The target is a LuxR family transcriptional regulator from Betaproteobacteria.

Target sequence: MTAPLHLLIVDDHPVVRVGMAQLLRTQREGCEVSEADSLPAAQALLARRPDVALVVLDVHLPGLAPLQALQQLRAEWPLLPVLLMSADSDPLLAMRALDEGAAGWLPKSADVGVLFGALELVLAGGCYLPPFLLQRSAELPEEALTQRQAEVLAELVKGRSNKEIARELGMGEPTVKGHLVTIFRILRVRNRAEAALAGQARLASMRF

Starting nanobody, numbered sequentially along the chain: EVQLVESGGGLVQAGGSLRLSCVASGIDNDFDSAAWYRQPPGNERDWVATINGDKLYYADSVKGRFTVSRDNAKNTLYLQMNSLEPEDTATYYCWDTLLRIWGQGTLVTVSS

Predicted structure:
Amino acid sequence: MTAPLHLLIVDDHPVVRVGMAQLLRTQREGCEVSEADSLPAAQALLARRPDVALVVLDVHLPGLAPLQALQQLRAEWPLLPVLLMSADSDPLLAMRALDEGAAGWLPKSADVGVLFGALELVLAGGCYLPPFLLQRSAELPEEALTQRQAEVLAELVKGRSNKEIARELGMGEPTVKGHLVTIFRILRVRNRAEAALAGQARLASMRF
Amino acid sequence: EVQLVESGGGLVQAGGSLRLSCVASGIDNDFDSAAWYRQPPGNERDWVATINGDKLYYADSVKGRFTVSRDNAKNTLYLQMNSLEPEDTATYYCWDTLLRIWGQGTLVTVSS
């Protein structure tokens, strides 16, 4: 059974956090929204609610360096997309956040339509880039699977376990898991079953 | 078609123990990030325990009595439940974070 959509908003500013939570609850049927006012509160919530599908994270939380919360969430929950929100437009910080695995960067001044568009893109496995970064990202090539990642995906499509993939390809199980995290991001899938279906089409186009 | 299947539930006396198991059908799964929940009769689903890599988390109501673990050789998630109390009576569900699916549940009944 697939889980209903569950979002977590992490922001220490109660008017922004509560307002956004209410907006999301009223505009998306069946969507559960949790709130946290700090990184420790978010971490405690994620431990008891690993069904959270996406985190909306304020870049600036009290007592933390910028991106410190992103780094900690990504380290512990690598499959969990994190959409950053900021009151300021700092292109270098935004690009660093994206390089460190943020699922996107959204100005707090963005209107409601932009917020929902960004959420839908990220939930679909995409990455939301604000307009002030689009000129720079348009010069980047589409991310492609490496040869090793394509080999891992081929074994996953055959229905093999991580242990079997590791043995077949001569790599450790942690290495297989690391490749799968990247493969899921590139294929924009949320689970192993979706990866197997998408992988059949992707590998066919790559002529392996 | 991919499903999580819990087993090991049943009727047990207060003070007793049970071990619940969860496996994925249709695909091998290592349960690197997974959780147990329970739904008491007539109540909402409550969190019980989470295993995420090497980190273990427990609800206060079960800490010290329940242990979540996995067996890498069998690709199985476990919940060892000791010192059971009537308040532990519920349908227990497993969750897998990679697969993002719930199991169908296994009923545990603790009699006084």
């Amino acid at each position: 059974m697939t889980a209903p959509l569950h979002l977590l908003i992490v922001d220490d500013h109660p008017v922004v956090r509560v307002g956004m939570a209410q907006l999301l609850r009223t505009q998306r049927e069946g969507c559960e929204v949790s709130e946290a006012d700090s990184l420790p509160a978010a971490q405690a919530l994620l431990a008891r609610r690993p069904d959270v599908a996406l985190v909306v994270l304020d870049v600036h939380l009290p007592g933390l360096a910028p991106l410190q919360a992103l780094q900690q969430l990504r380290a512990e929950w690598p499959l969990l997309p994190v959409l950053l929100m900021s009151a300021d437009s700092d292109p270098l910080l935004a690009m660093r956040a994206l390089d460190e695995g943020a699922a996107g960067w959204l100005p707090k001044s963005a209107d409601v339509g932009v917020l929902f568009g960004a959420l839908e893109l990220v939930l679909a496995g995409g990455c939301y880039l604000p307009p002030f970064l689009l000129q720079r990202s348009a010069e980047l090539p589409e991310e492609a699977l490496t040869q090793r990642q394509a080999e891992v995906l081929a074994e996953l499509v055959k229905g093999r376990s991580n242990k079997e993939i590791a043995r077949e390809l001569g790599m450790g199980e942690p290495t297989v898991k690391g490749h799968l995290v990247t493969i899921f991001r590139i294929l924009r899938v949320r689970n192993r079953a979706e990866a197997a279906l998408a992988g059949q089409a992707r590998l066919a186009s790559m002529r392996f | 078609e991919v499903q999580l299947v819990e087993s090991g539930g049943g009727l047990v006396q207060a003070g007793g123990s049970l071990r619940l198991s969860c496996v994925a059908s249709g695909i091998d799964n290592d349960f690197d990030s997974a959780a147990w929940y329970r739904q008491p009769p007539g109540n909402e689903r409550d969190w019980v325990a989470t295993i995420n890599g090497d980190k273990l988390y427990y609800a206060d109501s079960v800490k010290g009595r329940f242990t979540v673990s996995r067996d890498n050789a069998k690709n199985t998630l476990y919940l060892q439940m000791n010192s059971l109390e009537p308040e532990d009576t519920a349908t227990y569900y497993c969750w897998d974070t990679l697969l993002r699916i719930w199991g169908q549940g296994t009923l545990v009944t603790v009699s006084s």

All structures here are computed, and the changes in binding are predictions that no experiment has checked.

## Round 1: S33I

The binder's S33, in CDR1, only grazes target W77. With isoleucine there, the design is expected to be a stronger binder and becomes the incumbent. I33 rests against W77, and binder T97 gains a hydrogen bond to the backbone of target P50. A nonpolar side chain probably suits the tryptophan ring better than a small hydroxyl does.

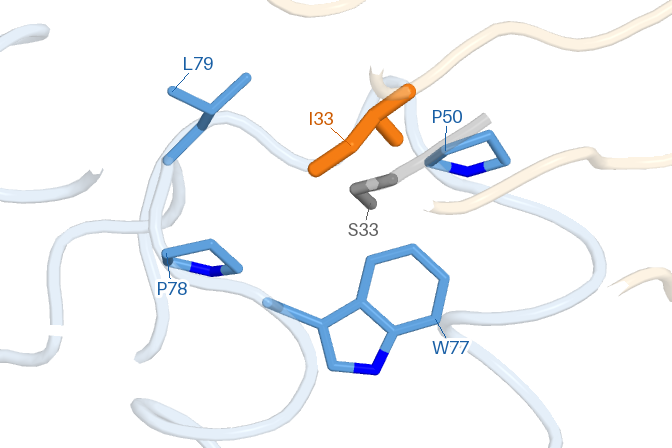
S33I beside target P50, W77, P78 and L79, with the old side chain gray, the new one orange and target residues blue. Each close-up shows one of several predicted models, with close polar atoms joined by dashes; the discussion ignores those that don't recur across predictions.

## Round 2: D32Q/Y57Q/L98M/R100E

Binder D32 (CDR1) forms a salt bridge with target K177, while Y57 (CDR2) touches target A47 and hydrogen-bonds to E76. In CDR3, L98 contacts target L79 and F184, and R100 meets target A53 and the D51 backbone.

The variant is expected to be a much weaker binder and is dropped. It has no reliably modeled pose. Reversing the charge near acidic D51 may contribute, but no substitution can be singled out.

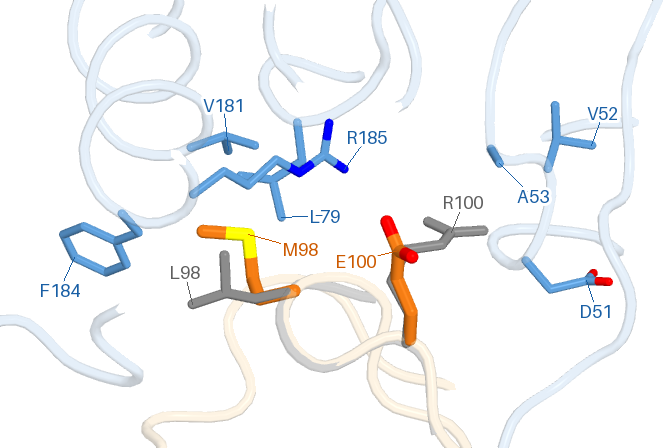
R100E and L98M, overlaid on the earlier pose, near target D51, A53, L79 and F184.

## Round 3: T50A/Y57I

Both CDR2 residues lie against target A47. T50 hydrogen-bonds to its backbone, and Y57 to target E76.

A far weaker binder is expected, so the incumbent stays. No dependable pose emerges. Both substitutions remove a hydroxyl, which suggests that polar contacts matter here, though either change could be responsible.

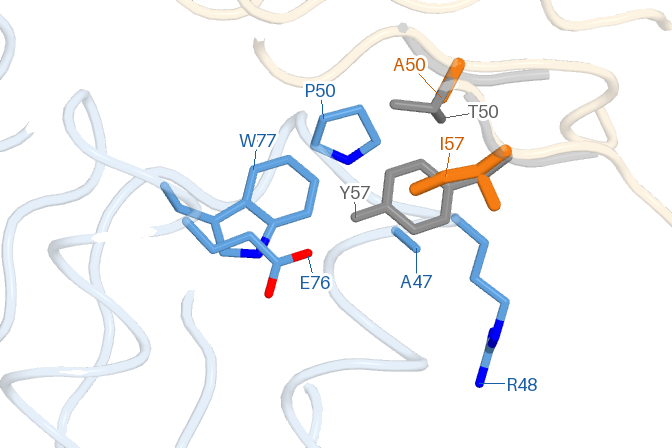
T50A and Y57I, overlaid on the earlier pose, near target A47, E76 and W77.

## Round 4: W95N/T97Y

In CDR3, W95 covers target A3, P50 and D51, and both W95 and T97 hydrogen-bond to the P50 backbone.

This pair is expected to make a much weaker binder and is discarded. Its placement is uncertain. Asparagine may leave a gap where the ring sat, while tyrosine may crowd the neighboring space.

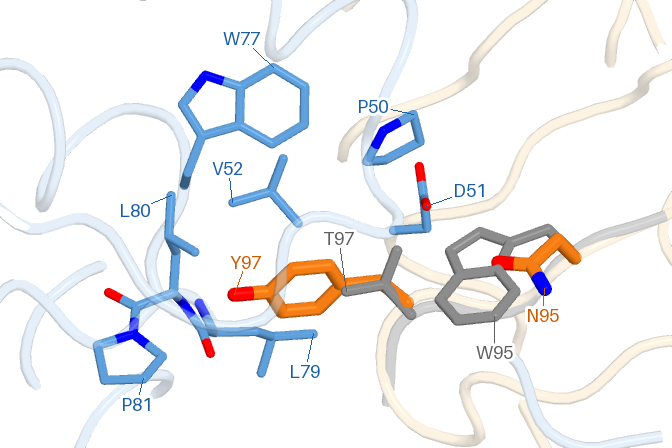
W95N and T97Y, overlaid on the earlier pose, near target P50, D51, W77 and L79.

## Round 5: T50W/W95R/R100K/I101V

Binder T50 holds target A47, and binder W95 spans target A3, P50 and D51. Further along CDR3, R100 contacts target D51 and A53, and I101 touches target M1.

The result is expected to be a far weaker binder, and none of it is kept. Without a trustworthy pose the cause stays open, although added bulk at binder position 50 and a charge at 95 are both plausible.

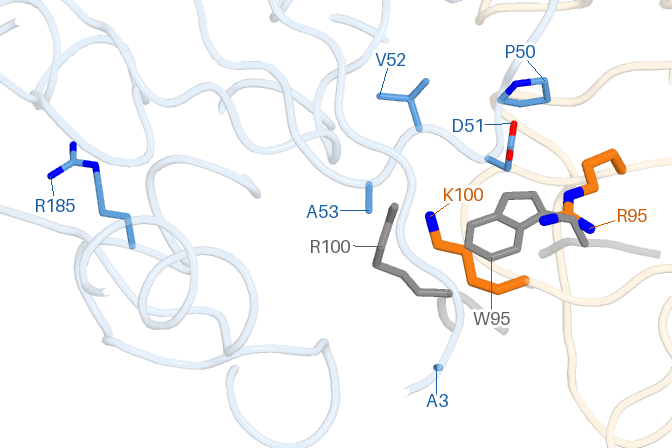
R100K and W95R near target A3, P50, D51 and A53.

## Round 6: T97Q

The binder's T97 hydrogen-bonds to the backbone of target P50. Glutamine is expected to give a weaker binder, so threonine remains.

Q97 only brushes target P50, W77, L79 and L80. Binder W95 loses target A3, and binder R100 loses target D51 and A53. Binder D32 and Y37 gain packing on target K177 and R49, respectively, but binder D30 approaches the similarly charged target E173. Glutamine is probably too long to make the close backbone bond.

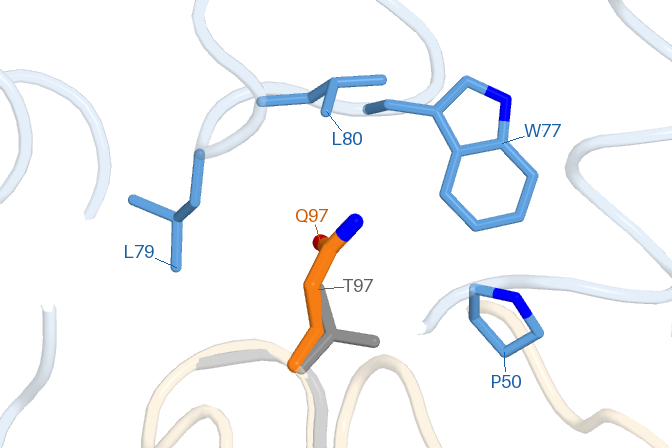
T97Q near target P50, W77, L79 and L80, with the old binder overlaid on the new pose.

## Round 7: N29F

N29, in CDR1, has no consistent contact with the target. The phenylalanine variant is expected to be a weaker binder and is set aside.

F29 scarcely reaches target R192. Binder D32 adds packing on target K177, and framework Y37 adds a hydrogen bond to target D51. These gains do not explain the outcome, though leaving a hydrophobic ring with so little to rest on may carry a cost.

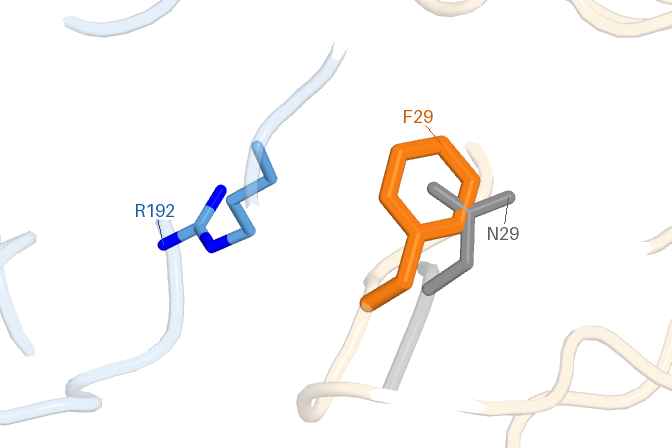
N29F near target R192, with the old binder overlaid on the new pose.

## Round 8: W95N

This substitution, now made alone, removes the CDR3 ring lying across target A3, P50 and D51. The design is expected to be a much weaker binder, and the incumbent holds.

N95 makes only glancing contact with A3 and D51, and the pose shifts. Binder Y37 and T50 gain packing, but binder L98 leaves target F184 and binder R100 loses its bond to the D51 backbone. A small polar side chain apparently cannot cover this patch, which could be enough to explain round 4.

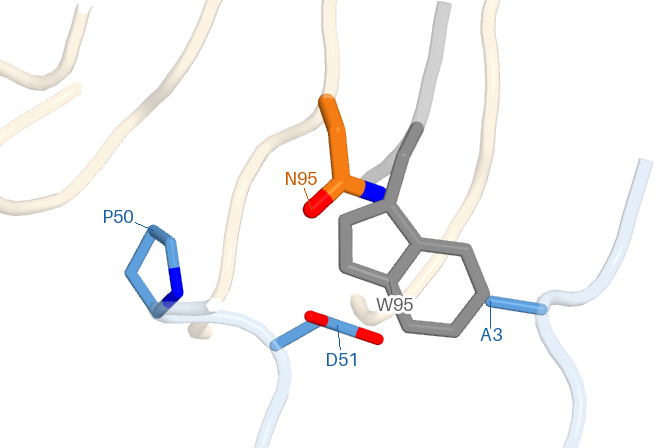
W95N beside target A3, P50 and D51.

## Round 9: D28T/D32Y/K55R/W95L

In CDR1, D28 has no lasting contact and D32 pairs with target K177. K55 (CDR2) forms a salt bridge with target E76, and W95 (CDR3) covers target A3, P50 and D51.

Together these substitutions are expected to yield a stronger binder, which becomes the incumbent.

In a shifted pose, T28 still has no steady partner, Y32 leans on target L79, R55 lies along target E76 and bonds to its backbone, and L95 contacts target D51. Binder T50 and T97 gain packing on target P50, and binder Y57 on target W77. Binder L98 loses target F184, while binder R100 trades target D51 and A53 for the target's N-terminal segment. Leucine may preserve nonpolar bulk that asparagine lacks, but the gain cannot be assigned to any one substitution.

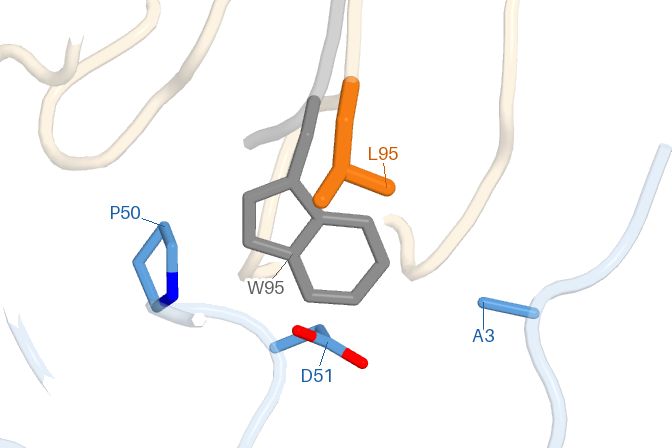
W95L beside target A3, P50 and D51.

## Round 10: I33L/R55A

Binder I33 now rests on target L79, and binder R55 holds target E76 through packing and a backbone hydrogen bond. The variant is expected to be a far weaker binder and goes no further.

L33 contacts target P50 and W77 instead, and binder Y32 picks up target P78, but A55 has no stable contact. Losing that hold on E76 is the likelier cause, although the substitutions are not tested separately.

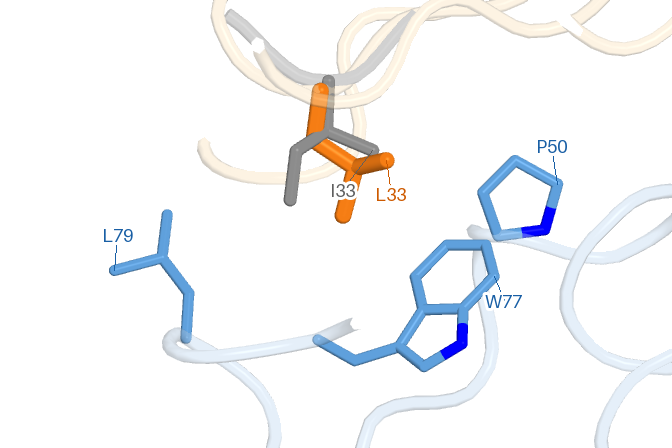
I33L beside target P50, W77 and L79.

## Round 11: N52R/R55K

Both CDR2 residues hydrogen-bond to the backbone of target E76, and N52 also touches target W77. A much weaker binder is expected, leaving the incumbent in place.

The complex cannot be modeled with confidence. Earlier incumbents accommodate lysine at binder position 55, so suspicion falls on the long arginine at 52.

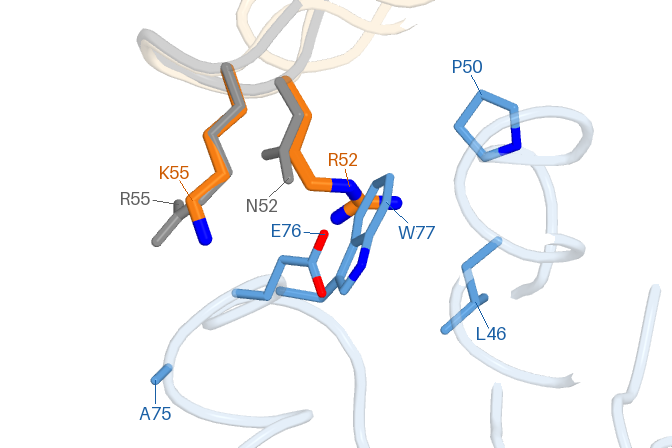
N52R and R55K, overlaid on the earlier pose, near target A75, E76 and W77.

## Round 12: N52S

Here only binder N52 changes, at its contact with target W77 and the E76 backbone. With serine, the design is expected to be a much weaker binder, so asparagine is retained.

No reliable pose is found. Serine may be too short to reach the backbone while touching the ring. Taken with the arginine variant, this suggests that the site needs asparagine's particular length and hydrogen-bonding geometry.

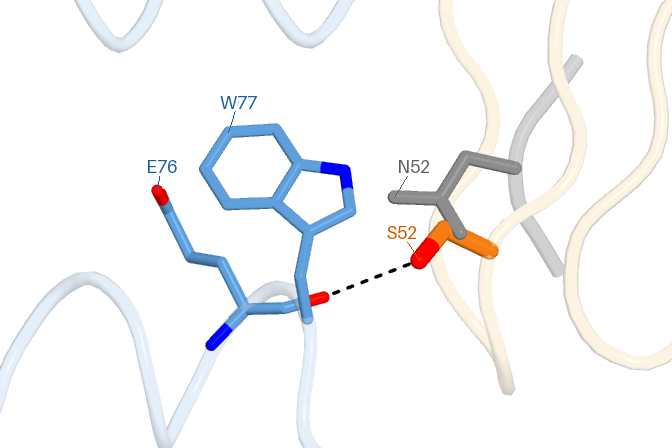
N52S beside target E76 and W77.

## Round 13: I33R/R100I

Binder I33 sits against target L79. Binder R100 pairs backbone to backbone with target A3, also bonds to the A3 and P4 main chain, and touches target L5.

This design is expected to be a far weaker binder and is rejected. Its pose is unresolved. A charge beside nonpolar L79 could be costly, as could losing arginine's hydrogen-bond donors at binder position 100.

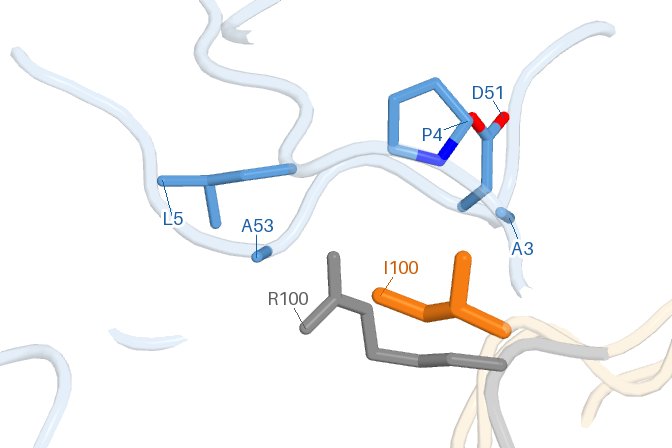
R100I, overlaid on the earlier pose, near target A3, P4 and L5.

## Round 14: I33V/T97S

Binder I33 contacts target L79, while binder T97 lies against target P50 and D51. Each substitution trims away one carbon. The outcome is expected to be a stronger binder, and it takes over as the incumbent.

V33 only skims target P50 and W77, whereas S97 both touches P50 and hydrogen-bonds to its backbone. A compact hydroxyl probably fits this loop well, consistent with the glutamine result, but valine's share is unknown.

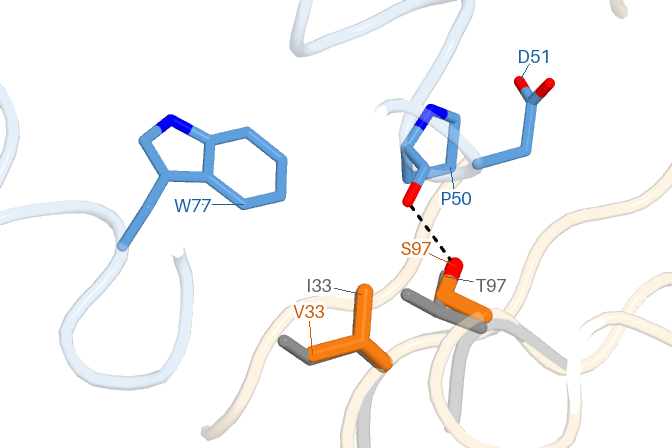
I33V and T97S near target P50, D51 and W77, with the old binder overlaid on the new pose.

## Round 15: A35F

A35, in CDR1, sets its methyl group against target P50. Phenylalanine is expected to produce a much weaker binder, so alanine stays. No convincing pose results, probably because a ring cannot fit where a methyl already reaches the target.

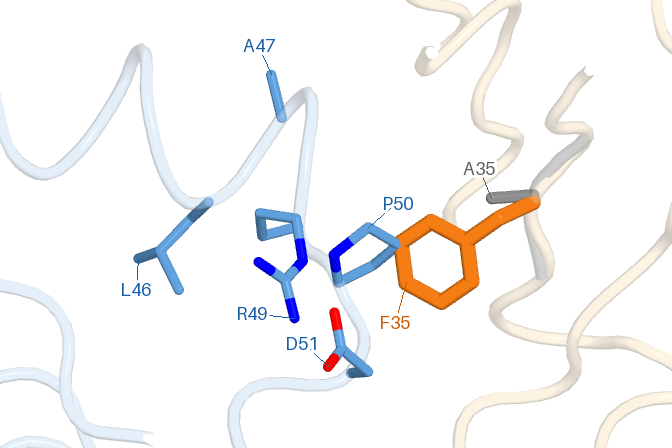
A35F, overlaid on the earlier pose, near target A47, R49, P50 and D51.

## What the target wants

The best design is the round 14 incumbent, carrying D28T/D32Y/S33V/K55R/W95L/T97S. It is expected to be a much stronger binder than the starting nanobody, and its interface is modeled with confidence.

Final sequence: EVQLVESGGGLVQAGGSLRLSCVASGITNDFYVAAWYRQPPGNERDWVATINGDRLYYADSVKGRFTVSRDNAKNTLYLQMNSLEPEDTATYYCLDSLLRIWGQGTLVTVSS

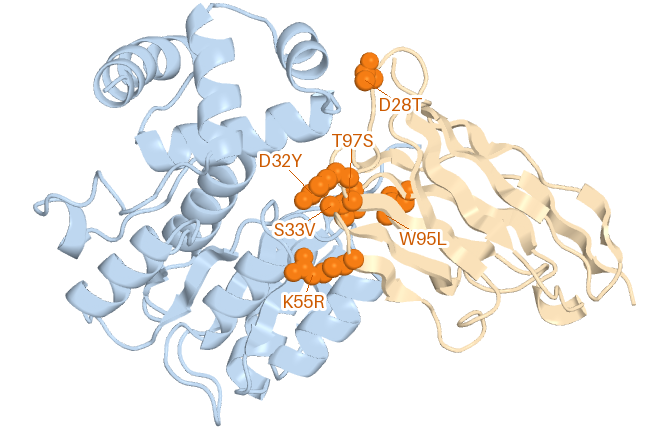
The final complex, with the target pale blue, the binder pale orange and side chains that differ from the start as orange spheres.

The predictions favor a close fit around target A47 to D51. On the binder, that means a small residue at 35, a short hydroxyl side chain at 97 and nonpolar bulk at 95, where leucine suffices in the final combination. Binder Y37, W47 and T50 supply hydrogen bonds to the backbone of this stretch.

At target A75 to L79, they favor binder N52 and a long basic residue at 55 reaching E76, with Y57 against target W77, Y32 against target L79 and a modest nonpolar residue at 33. Around these patches, binder R100 and W102 pair with the target's N-terminal backbone, while binder I27, T28, D30, L98 and L99 meet target G172 to T175.

The clearest things to avoid, each predicted to weaken binding alone, are phenylalanine at binder 29 or 35, serine at 52, asparagine at 95 and glutamine at 97. The predictions also lean against replacing binder T50, Y57 or R100, truncating R55 or placing a charge at 33, though that evidence comes only from combined substitutions.